# Substitutions in a nanobody against a Bacteroidales MarR-type protein

The target was an HTH MarR-type domain-containing protein from Bacteroidales. Its binding site spanned helices and connecting loops, with small or nonpolar residues flanked by charged ones.

Target sequence: MDGNQSEKVATLCRVRDLYRAIGEFADRFAARFGLTLDEGMLLCTLDRRGGQTSGELAAALGLLPSKTSKVIAAVEGRGLVARCVGQSDHRCMHFHLTQAGREALAAVKEADIGLPPALAAAVGLPGA

Starting nanobody sequence: QVQLVESGGGLVQAGGSLRLSCAASGSVSNVLSMGWYRQAPGKQRELVAAIIGEGIIIYADSVKGRFTISRDNAKNTVYLQMNSLKPGDTAVYYCNLTLSRGGDSVAYWGQGTQVTVSS

Folding the sequences together gives this model.
């Protein structure tokens, strides 16, 4: 019975197709919004949760601390995120969306970005 | 590699105008943003203006209404029109290009061009 090996190969091909589809979506997202997927998710997290520390953002995004710091620096440097909004203590470690960050996220929420077919099918699956 | 060439800086009297330009060359693909930053002596580099993605334009509060950022995507060139210049605008102005590489942001910086506004 070669069905189990054939099914295993089909599954691996499907995984590779999803990986490529995610890359295509990330490229479309970056071109349209000027954000990486991690940057977009960081903005979304701040919108949903309010002010967050670097450690809380790392946990929320599932990223290593070093990667999280790079993502924060990138969006902070572009004026989308700022530290300690409404406080004068520059040692404050909480990050918040700026008005520009909220506008960037609103543009993402309002856009109708097409998903590659393989990714569209995968996103439609029941959560679990 | 990516190279950024800035031009258009110089000395100008208060109330005057300058136009900065920055051309990007080399492996320019997957552009996230192009923008201008400045650094006065003894101060941190600060955002002046940026174009993010297809249409989000950001200005520092101190330059709104006086500065206009624009770009020519075909030439990978960003411009900063600076009007009604004040002595407080005196700084080295740096061009920034941020690209997406493997899902990460990678920033490239120009060498800087001096803008000096005399009273």
């Amino acid at each position: 019975m070669d069905g189990n090996q054939s099914e295993k190969v089909a599954t691996l091909c499907r995984v590779r197709d999803l990986y490529r589809a995610i890359g295509e979506f990330a490229d479309r997202f970056a071109a349209r919004f000027g954000l990486t997927l991690d940057e977009g998710m960081l903005l979304c997290t701040l919108d949903r949760r309010g002010g967050q520390t670097s450690g809380e953002l790392a946990a929320a995004l599932g990223l290593l601390p070093s990667k999280t710091s790079k993502v924060i620096a990138a969006v902070e440097g572009r004026g989308l995120v700022a530290r300690c909004v409404g406080q004068s203590d520059h040692r404050c470690m909480h990050f918040h969306l700026t008005q520009a960050g909220r506008e960037a996220l609103a543009a993402v929420k309002e856009a109708d970005i097409g998903l590659p077919p393989a990714l569209a099918a995968a996103v439609g699956l029941p959560g679990a | 590699q990516v190279q950024l060439v800035e031009s258009g800086g110089g000395l100008v009297q208060a109330g005057g105008s300058l136009r900065l330009s920055c051309a990007a060359s080399g492996s320019v693909s997957n552009v996230l943003s192009m923008g201008w930053y400045r650094q006065a002596p003894g101060k941190q580099r600060e955002l002046v203006a940026a174009i993010i993605g297809e249409g989000i334009i950001i200005y520092a509060d101190s330059v709104k209404g006086r500065f206009t950022i624009s770009r020519d995507n075909a030439k990978n060139t960003v411009y900063l029109q600076m009007n009604s210049l004040k002595p407080g605008d005196t700084a080295v102005y740096y061009c920034n290009l941020t690209l997406s590489r493997g899902g990460d942001s990678v920033a490239y910086w120009g060498q800087g061009t001096q803008v000096t506004v005399s009273s």

Numbering is sequential along each chain and follows no antibody scheme. All structures and binding changes were predicted computationally, and none was confirmed by measurement.

Initially, binder Leu32 (CDR1) and Ile52 (CDR2) packed around target Gly34, while binder Ile56 and Ile58 (CDR2) lay against target Ala104 and Ala100. Binder Glu54 (CDR2) and Asp104 (CDR3) formed salt bridges with target Arg32 and Lys67, and binder Ser105 (CDR3) hydrogen-bonded to target Glu39. Each variant was made by substituting nanobody residues in the best design so far.

## 1. Asn30His, Glu54Leu and Ser105Asp

With Asn30His, Glu54Leu and Ser105Asp, the binder was predicted to underperform the starting design, which was retained. In CDR1, His30 packed against target Asp27, which asparagine had only grazed. Leu54 kept the backbone hydrogen bond to target Arg32 but lost the salt bridge. Asp105 paired with target Arg78 but placed a negative charge beside target Glu39, serine's former partner, so repulsion may have contributed.

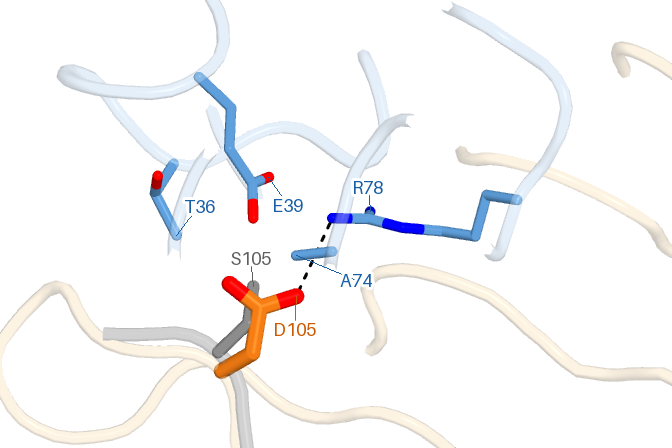
Ser105Asp, with the old side chain gray, the new one orange, and target Thr36, Glu39, Ala74 and Arg78 blue. Throughout, dashed lines are the polar contacts of just the one model drawn; only those that persist from model to model count as bonds in the text.

## 2. Asn30Gly and Ile52Arg

The Asn30Gly and Ile52Arg variant was predicted to bind far less strongly than the starting design and was discarded. Ile52 had contacted target Gly34, Arg78 and Leu80, whereas arginine kept only Gly34. A positive charge probably suited this partly nonpolar patch beside Arg78 poorly. Gly30 made no stable contact, and binder Ile56 lost its packing against target Ala104.

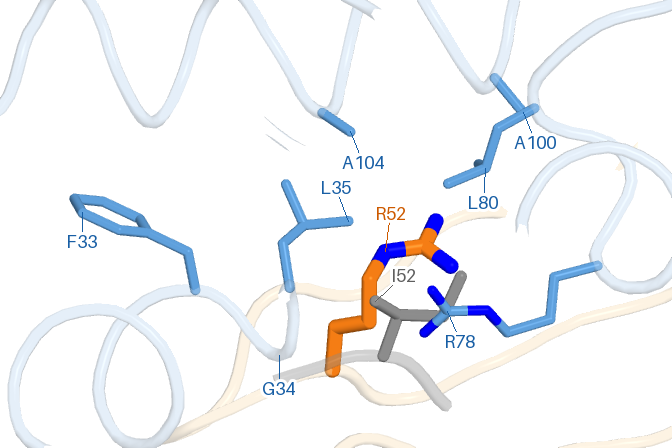
Ile52Arg near target Gly34, Arg78 and Leu80.

## 3. Ile56Trp and Ile58Phe

When introduced together, Ile56Trp and Ile58Phe improved predicted binding, and both were carried forward. Trp56 lay against target Ala107 instead of Ala104, and Phe58 extended the contact at target Ala100 to Gln99 and Glu103. Broad rings plausibly covered this alanine-rich helix better, although neither substitution was tested alone.

Elsewhere, binder Ser33 and framework Tyr37 gained hydrogen bonds to target Arg78, the latter giving up its bond to target Gly77. Binder Leu32 and Ile52 lost contact with target Leu35 and Leu80, respectively.

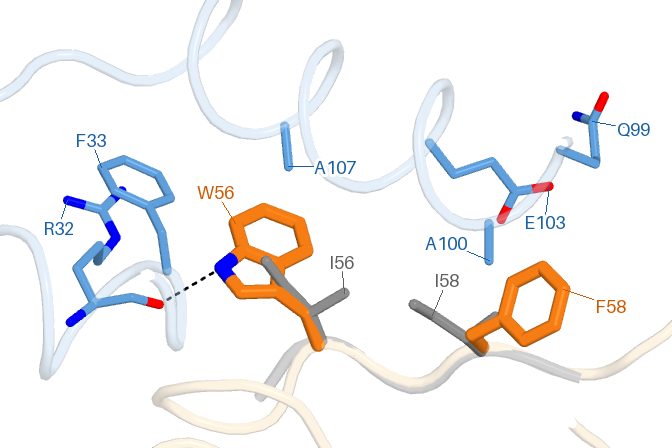
Ile56Trp and Ile58Phe near target Gln99, Ala100, Glu103 and Ala107, with the old binder superimposed on the new pose.

## 4. Glu54Trp and Asp104Asn

Glu54Trp and Asp104Asn were assessed next; the binder was predicted to fall far short of the best design so far and was dropped. No reliable pose emerged, leaving the new contacts unknown. Glu54 had bonded to the backbone of target Ala31 and Arg32, and Asp104 had paired with target Lys67 and Lys70. Added bulk at the former site or lost charge at the latter could have been responsible.

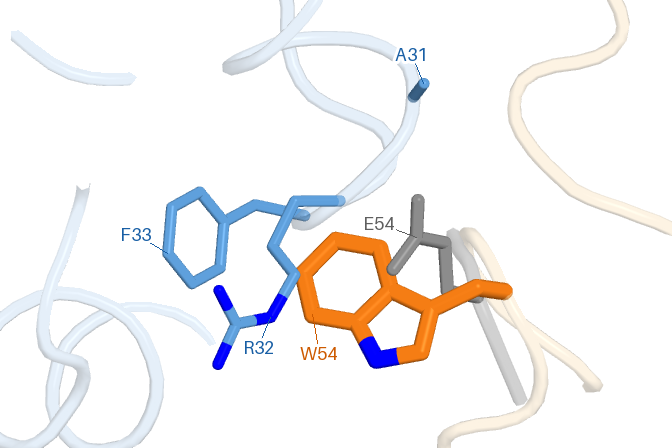
Glu54Trp, superimposed on the earlier pose, near target Ala31, Arg32 and Phe33.

## 5. Val28Ile, Asn30Gly and Phe58Ile

For the Val28Ile, Asn30Gly and Phe58Ile variant, computed binding was much weaker than for the best design so far, which stood. Ile58 kept target Ala100 but lost Gln99 and Glu103, and binder Asp104 stopped packing against target Lys70, although binder Glu54 regained its salt bridge. Neither CDR1 position contacted the target steadily before or after. The contacts did not clearly explain so large a decline; glycine may have loosened CDR1.

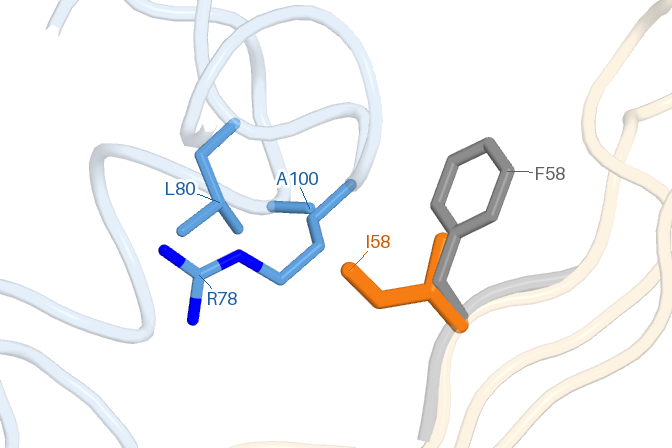
Phe58Ile near target Arg78, Leu80 and Ala100, with the old binder superimposed on the new pose.

## 6. Ile52Leu, Gly53Phe and Ser100Lys

Introducing Ile52Leu, Gly53Phe and Ser100Lys impaired predicted binding, and none was kept. Leu52 contacted target Phe33 instead of Gly34, Phe53 only brushed target Ala31, and binder Glu54 lost its backbone bond to target Arg32. In CDR3, Lys100 gained a salt bridge to target Asp27 and contact with Ala30, but the disturbance in CDR2 apparently outweighed these gains.

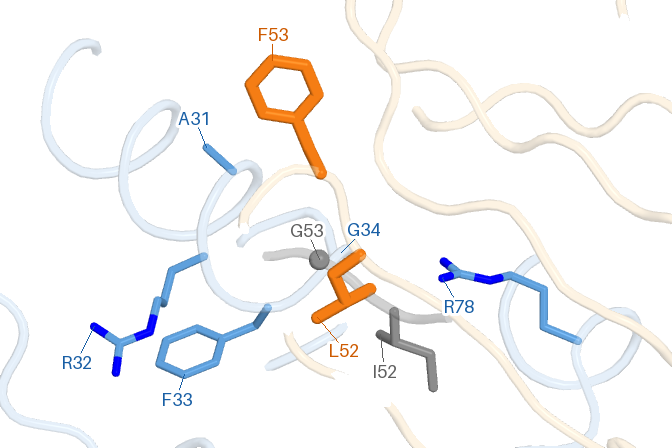
Ile52Leu and Gly53Phe near target Ala31, Arg32, Phe33 and Gly34.

## 7. Ile52Gly, Phe58Leu and Asp104Glu

With Ile52Gly, Phe58Leu and Asp104Glu, the binder was predicted to perform far below the best design so far and was set aside. Gly52 had no side chain to cover target Gly34, and Leu58 touched target Gly79 and Ala100 but lost Gln99 and Glu103. Glu104 preserved the charge yet paired only with target Lys67, suggesting that side-chain length mattered for also engaging Lys70. Binder Ser33 lost its bond to target Arg78.

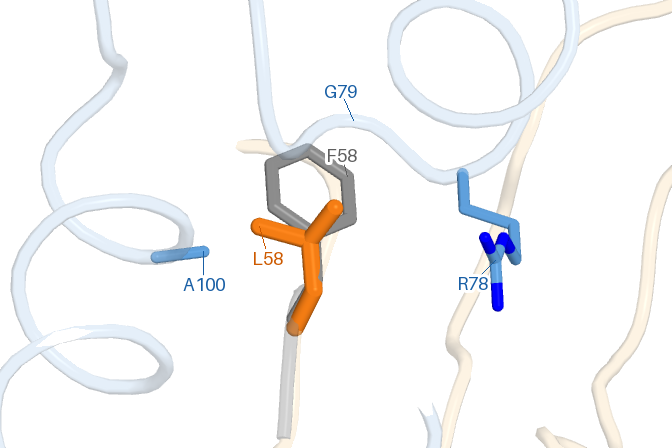
Phe58Leu near target Arg78, Gly79 and Ala100, with the old binder superimposed on the new pose.

## 8. Leu32Asp, Phe58Leu and Ser105Gly

The Leu32Asp, Phe58Leu and Ser105Gly variant was expected to bind far less strongly than the best design so far and was rejected. Its placement on the target was uncertain. Leu32 had covered target Ala30 and Gly34, where burying a charge would probably be costly. The other substitutions removed the ring beside target Ala100 and the hydroxyl available to target Glu39.

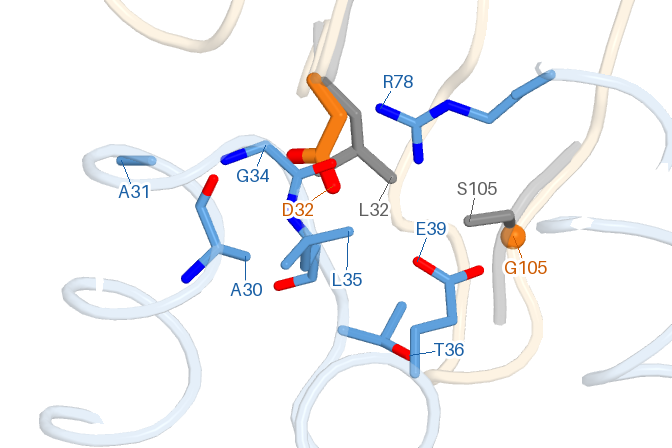
Leu32Asp and Ser105Gly, superimposed on the earlier pose, near target Ala30, Gly34 and Glu39.

## 9. Ser33Glu, Glu54Ile and Gly103Gln

In combination, Ser33Glu, Glu54Ile and Gly103Gln greatly impaired modelled binding and were not retained. In CDR1, Glu33 replaced serine's hydrogen bond to target Arg78 with a salt bridge. Ile54 kept the backbone bond to target Ala31 but lost that to Arg32, and Gln103 in CDR3 remained as peripheral as glycine. These modest changes left the size of the loss unexplained.

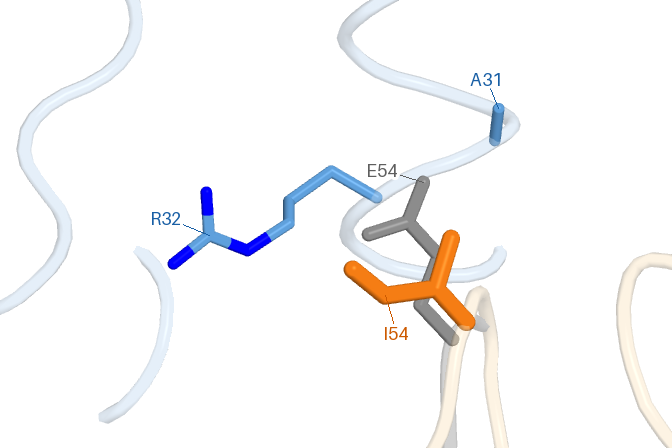
Glu54Ile beside target Ala31 and Arg32.

## 10. Leu32Gln, Trp56Arg and Asp104Val

Leu32Gln, Trp56Arg and Asp104Val gave a binder predicted to greatly underperform the best design so far, which remained unchanged. No dependable complex was obtained. Polar side chains replaced those that had covered target Ala30, Gly34 and Ala107, and valine could not form salt bridges with target Lys67 and Lys70. Any of these mismatches might have contributed.

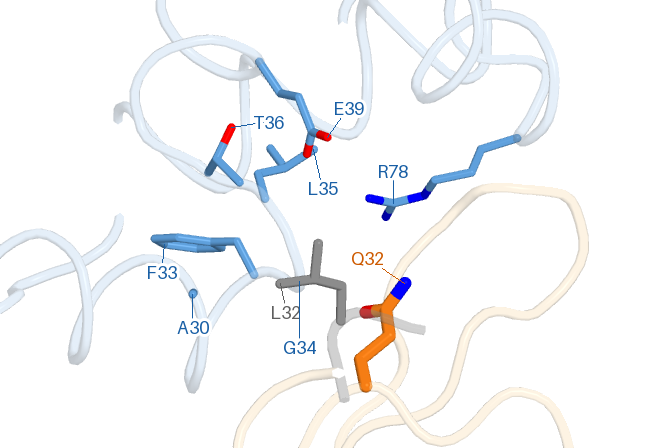
Leu32Gln near target Ala30, Gly34 and Leu35.

## 11. Ile52His, Glu54Val and Asp104Gln

The Ile52His, Glu54Val and Asp104Gln variant was computed to bind less strongly than the best design so far and was not kept. His52 exchanged packing at target Gly34 for a hydrogen bond to Arg78, and Val54 lost the backbone bond to target Arg32. Neutral Gln104 scarcely reached target Lys67 and Lys70. The new hydrogen bonds, including that from binder Trp56 to target Phe33, apparently did not offset these losses.

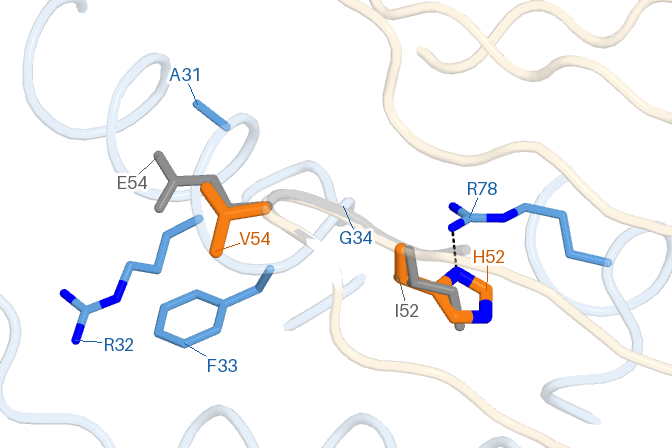
Ile52His and Glu54Val near target Ala31, Arg32, Gly34 and Arg78.

## 12. Gly53Ile and Glu54Val

When introduced into CDR2, Gly53Ile and Glu54Val sharply weakened predicted binding, and both were discarded. The variant could not be placed with confidence. Gly53 had skimmed the target from Ala31 to Gly34, next to the backbone bonds made by binder Glu54. Because Val54 had been compatible with a defined pose in variant 11, crowding by the branched Ile53 was a plausible cause.

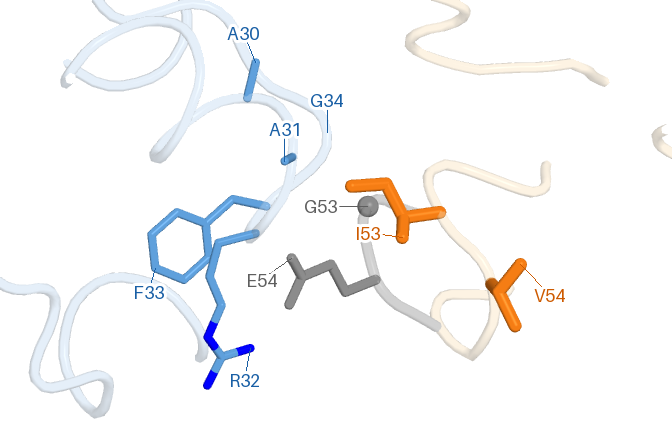
Gly53Ile and Glu54Val near target Ala31, Arg32, Phe33 and Gly34.

## 13. Leu32Thr, Gly53Leu and Thr98Ser

With Leu32Thr, Gly53Leu and Thr98Ser, the binder was predicted to trail the best design so far by a wide margin and was dropped. Its pose was unresolved. Leu32 had rested on target Ala30 and Gly34, and Thr98 in CDR3 on target Arg78. Smaller side chains may have weakened this packing, while Leu53 may have obstructed the close approach of CDR2.

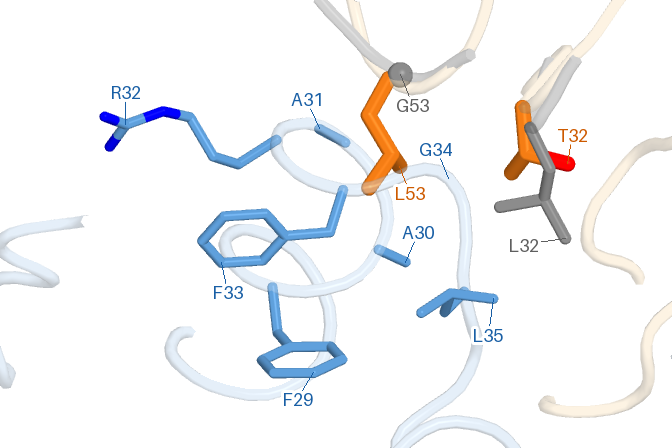
Leu32Thr and Gly53Leu, superimposed on the earlier pose, near target Ala30, Ala31 and Gly34.

## 14. Asn30Arg, Ile52Phe and Phe58Ile

The Asn30Arg, Ile52Phe and Phe58Ile variant was predicted to bind more strongly than the best design so far and replaced it. Arg30 formed a salt bridge with target Asp27, where asparagine had made no stable contact. Phe52 extended the packing at target Gly34 to Leu35 and Leu80, consistent with a larger nonpolar group filling the space between the loops. Binder Trp56 gained packing and a backbone hydrogen bond at target Phe33, and binder Glu54 recovered its salt bridge with target Arg32.

Ile58 kept target Ala100 and Glu103 but lost Gln99. This reversion also appeared in variant 5, so the other substitutions were likelier sources of the gain, although neither was isolated.

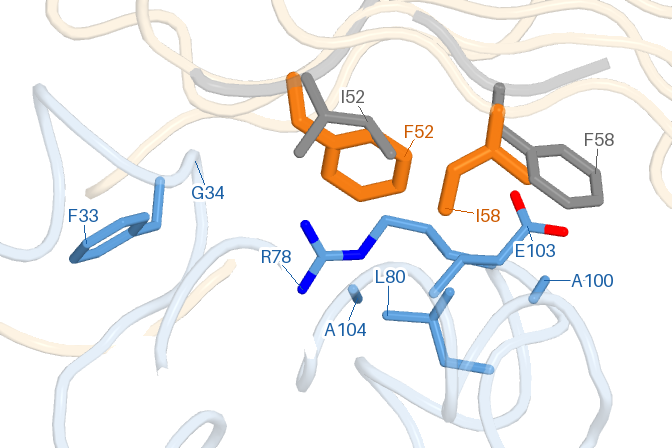
Ile52Phe and Phe58Ile near target Gly34, Leu80, Ala100 and Glu103.

## 15. Leu32His and Ser105His

Introducing Leu32His and Ser105His severely impaired predicted binding, and neither was kept. No trustworthy pose was found. Polar rings may have fitted poorly where leucine had covered target Ala30 and Gly34, or where the compact serine had bonded to target Glu39.

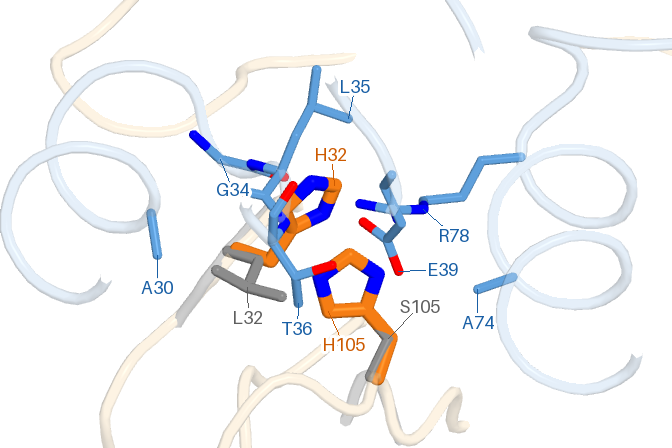
Leu32His and Ser105His, superimposed on the earlier pose, near target Ala30, Gly34 and Glu39.

## Interface preferences

Variant 14 was the best overall, with a confidently modelled interface and far better predicted binding than the starting design. Its net substitutions were Asn30Arg, Ile52Phe and Ile56Trp.

Final sequence: QVQLVESGGGLVQAGGSLRLSCAASGSVSRVLSMGWYRQAPGKQRELVAAIFGEGWIIYADSVKGRFTISRDNAKNTVYLQMNSLKPGDTAVYYCNLTLSRGGDSVAYWGQGTQVTVSS

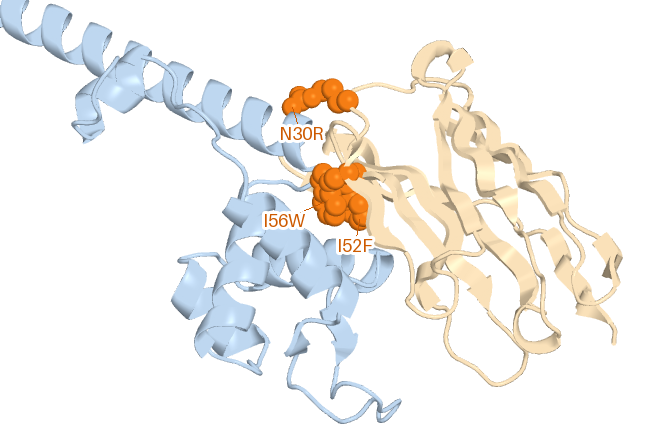
The final complex, with the target pale blue, the binder pale orange and side chains differing from the start as orange spheres.

Because substitutions were always combined, preferences at single positions remained inferences. The predictions favored nonpolar cover around target Gly34 from binder Leu32 and Phe52, with binder Trp56 and Ile58 along the alanine-rich helix. They also favored complementary charges: binder Arg30 with target Asp27, binder Glu54 with target Arg32, and binder Asp104 with target Lys67 and Lys70. Hydrogen bonds from the binder's Glu54 backbone, Ser33, Tyr37 and Ser105 supported this arrangement.

The predictions disfavored binders with polar residues at position 32, bulk at 53, glycine at 30, or arginine or glycine at 52. Every variant replacing Glu54, Asp104 or Ser105 also fared worse, and a new salt bridge did not ensure better predicted binding when existing packing or hydrogen bonds were lost.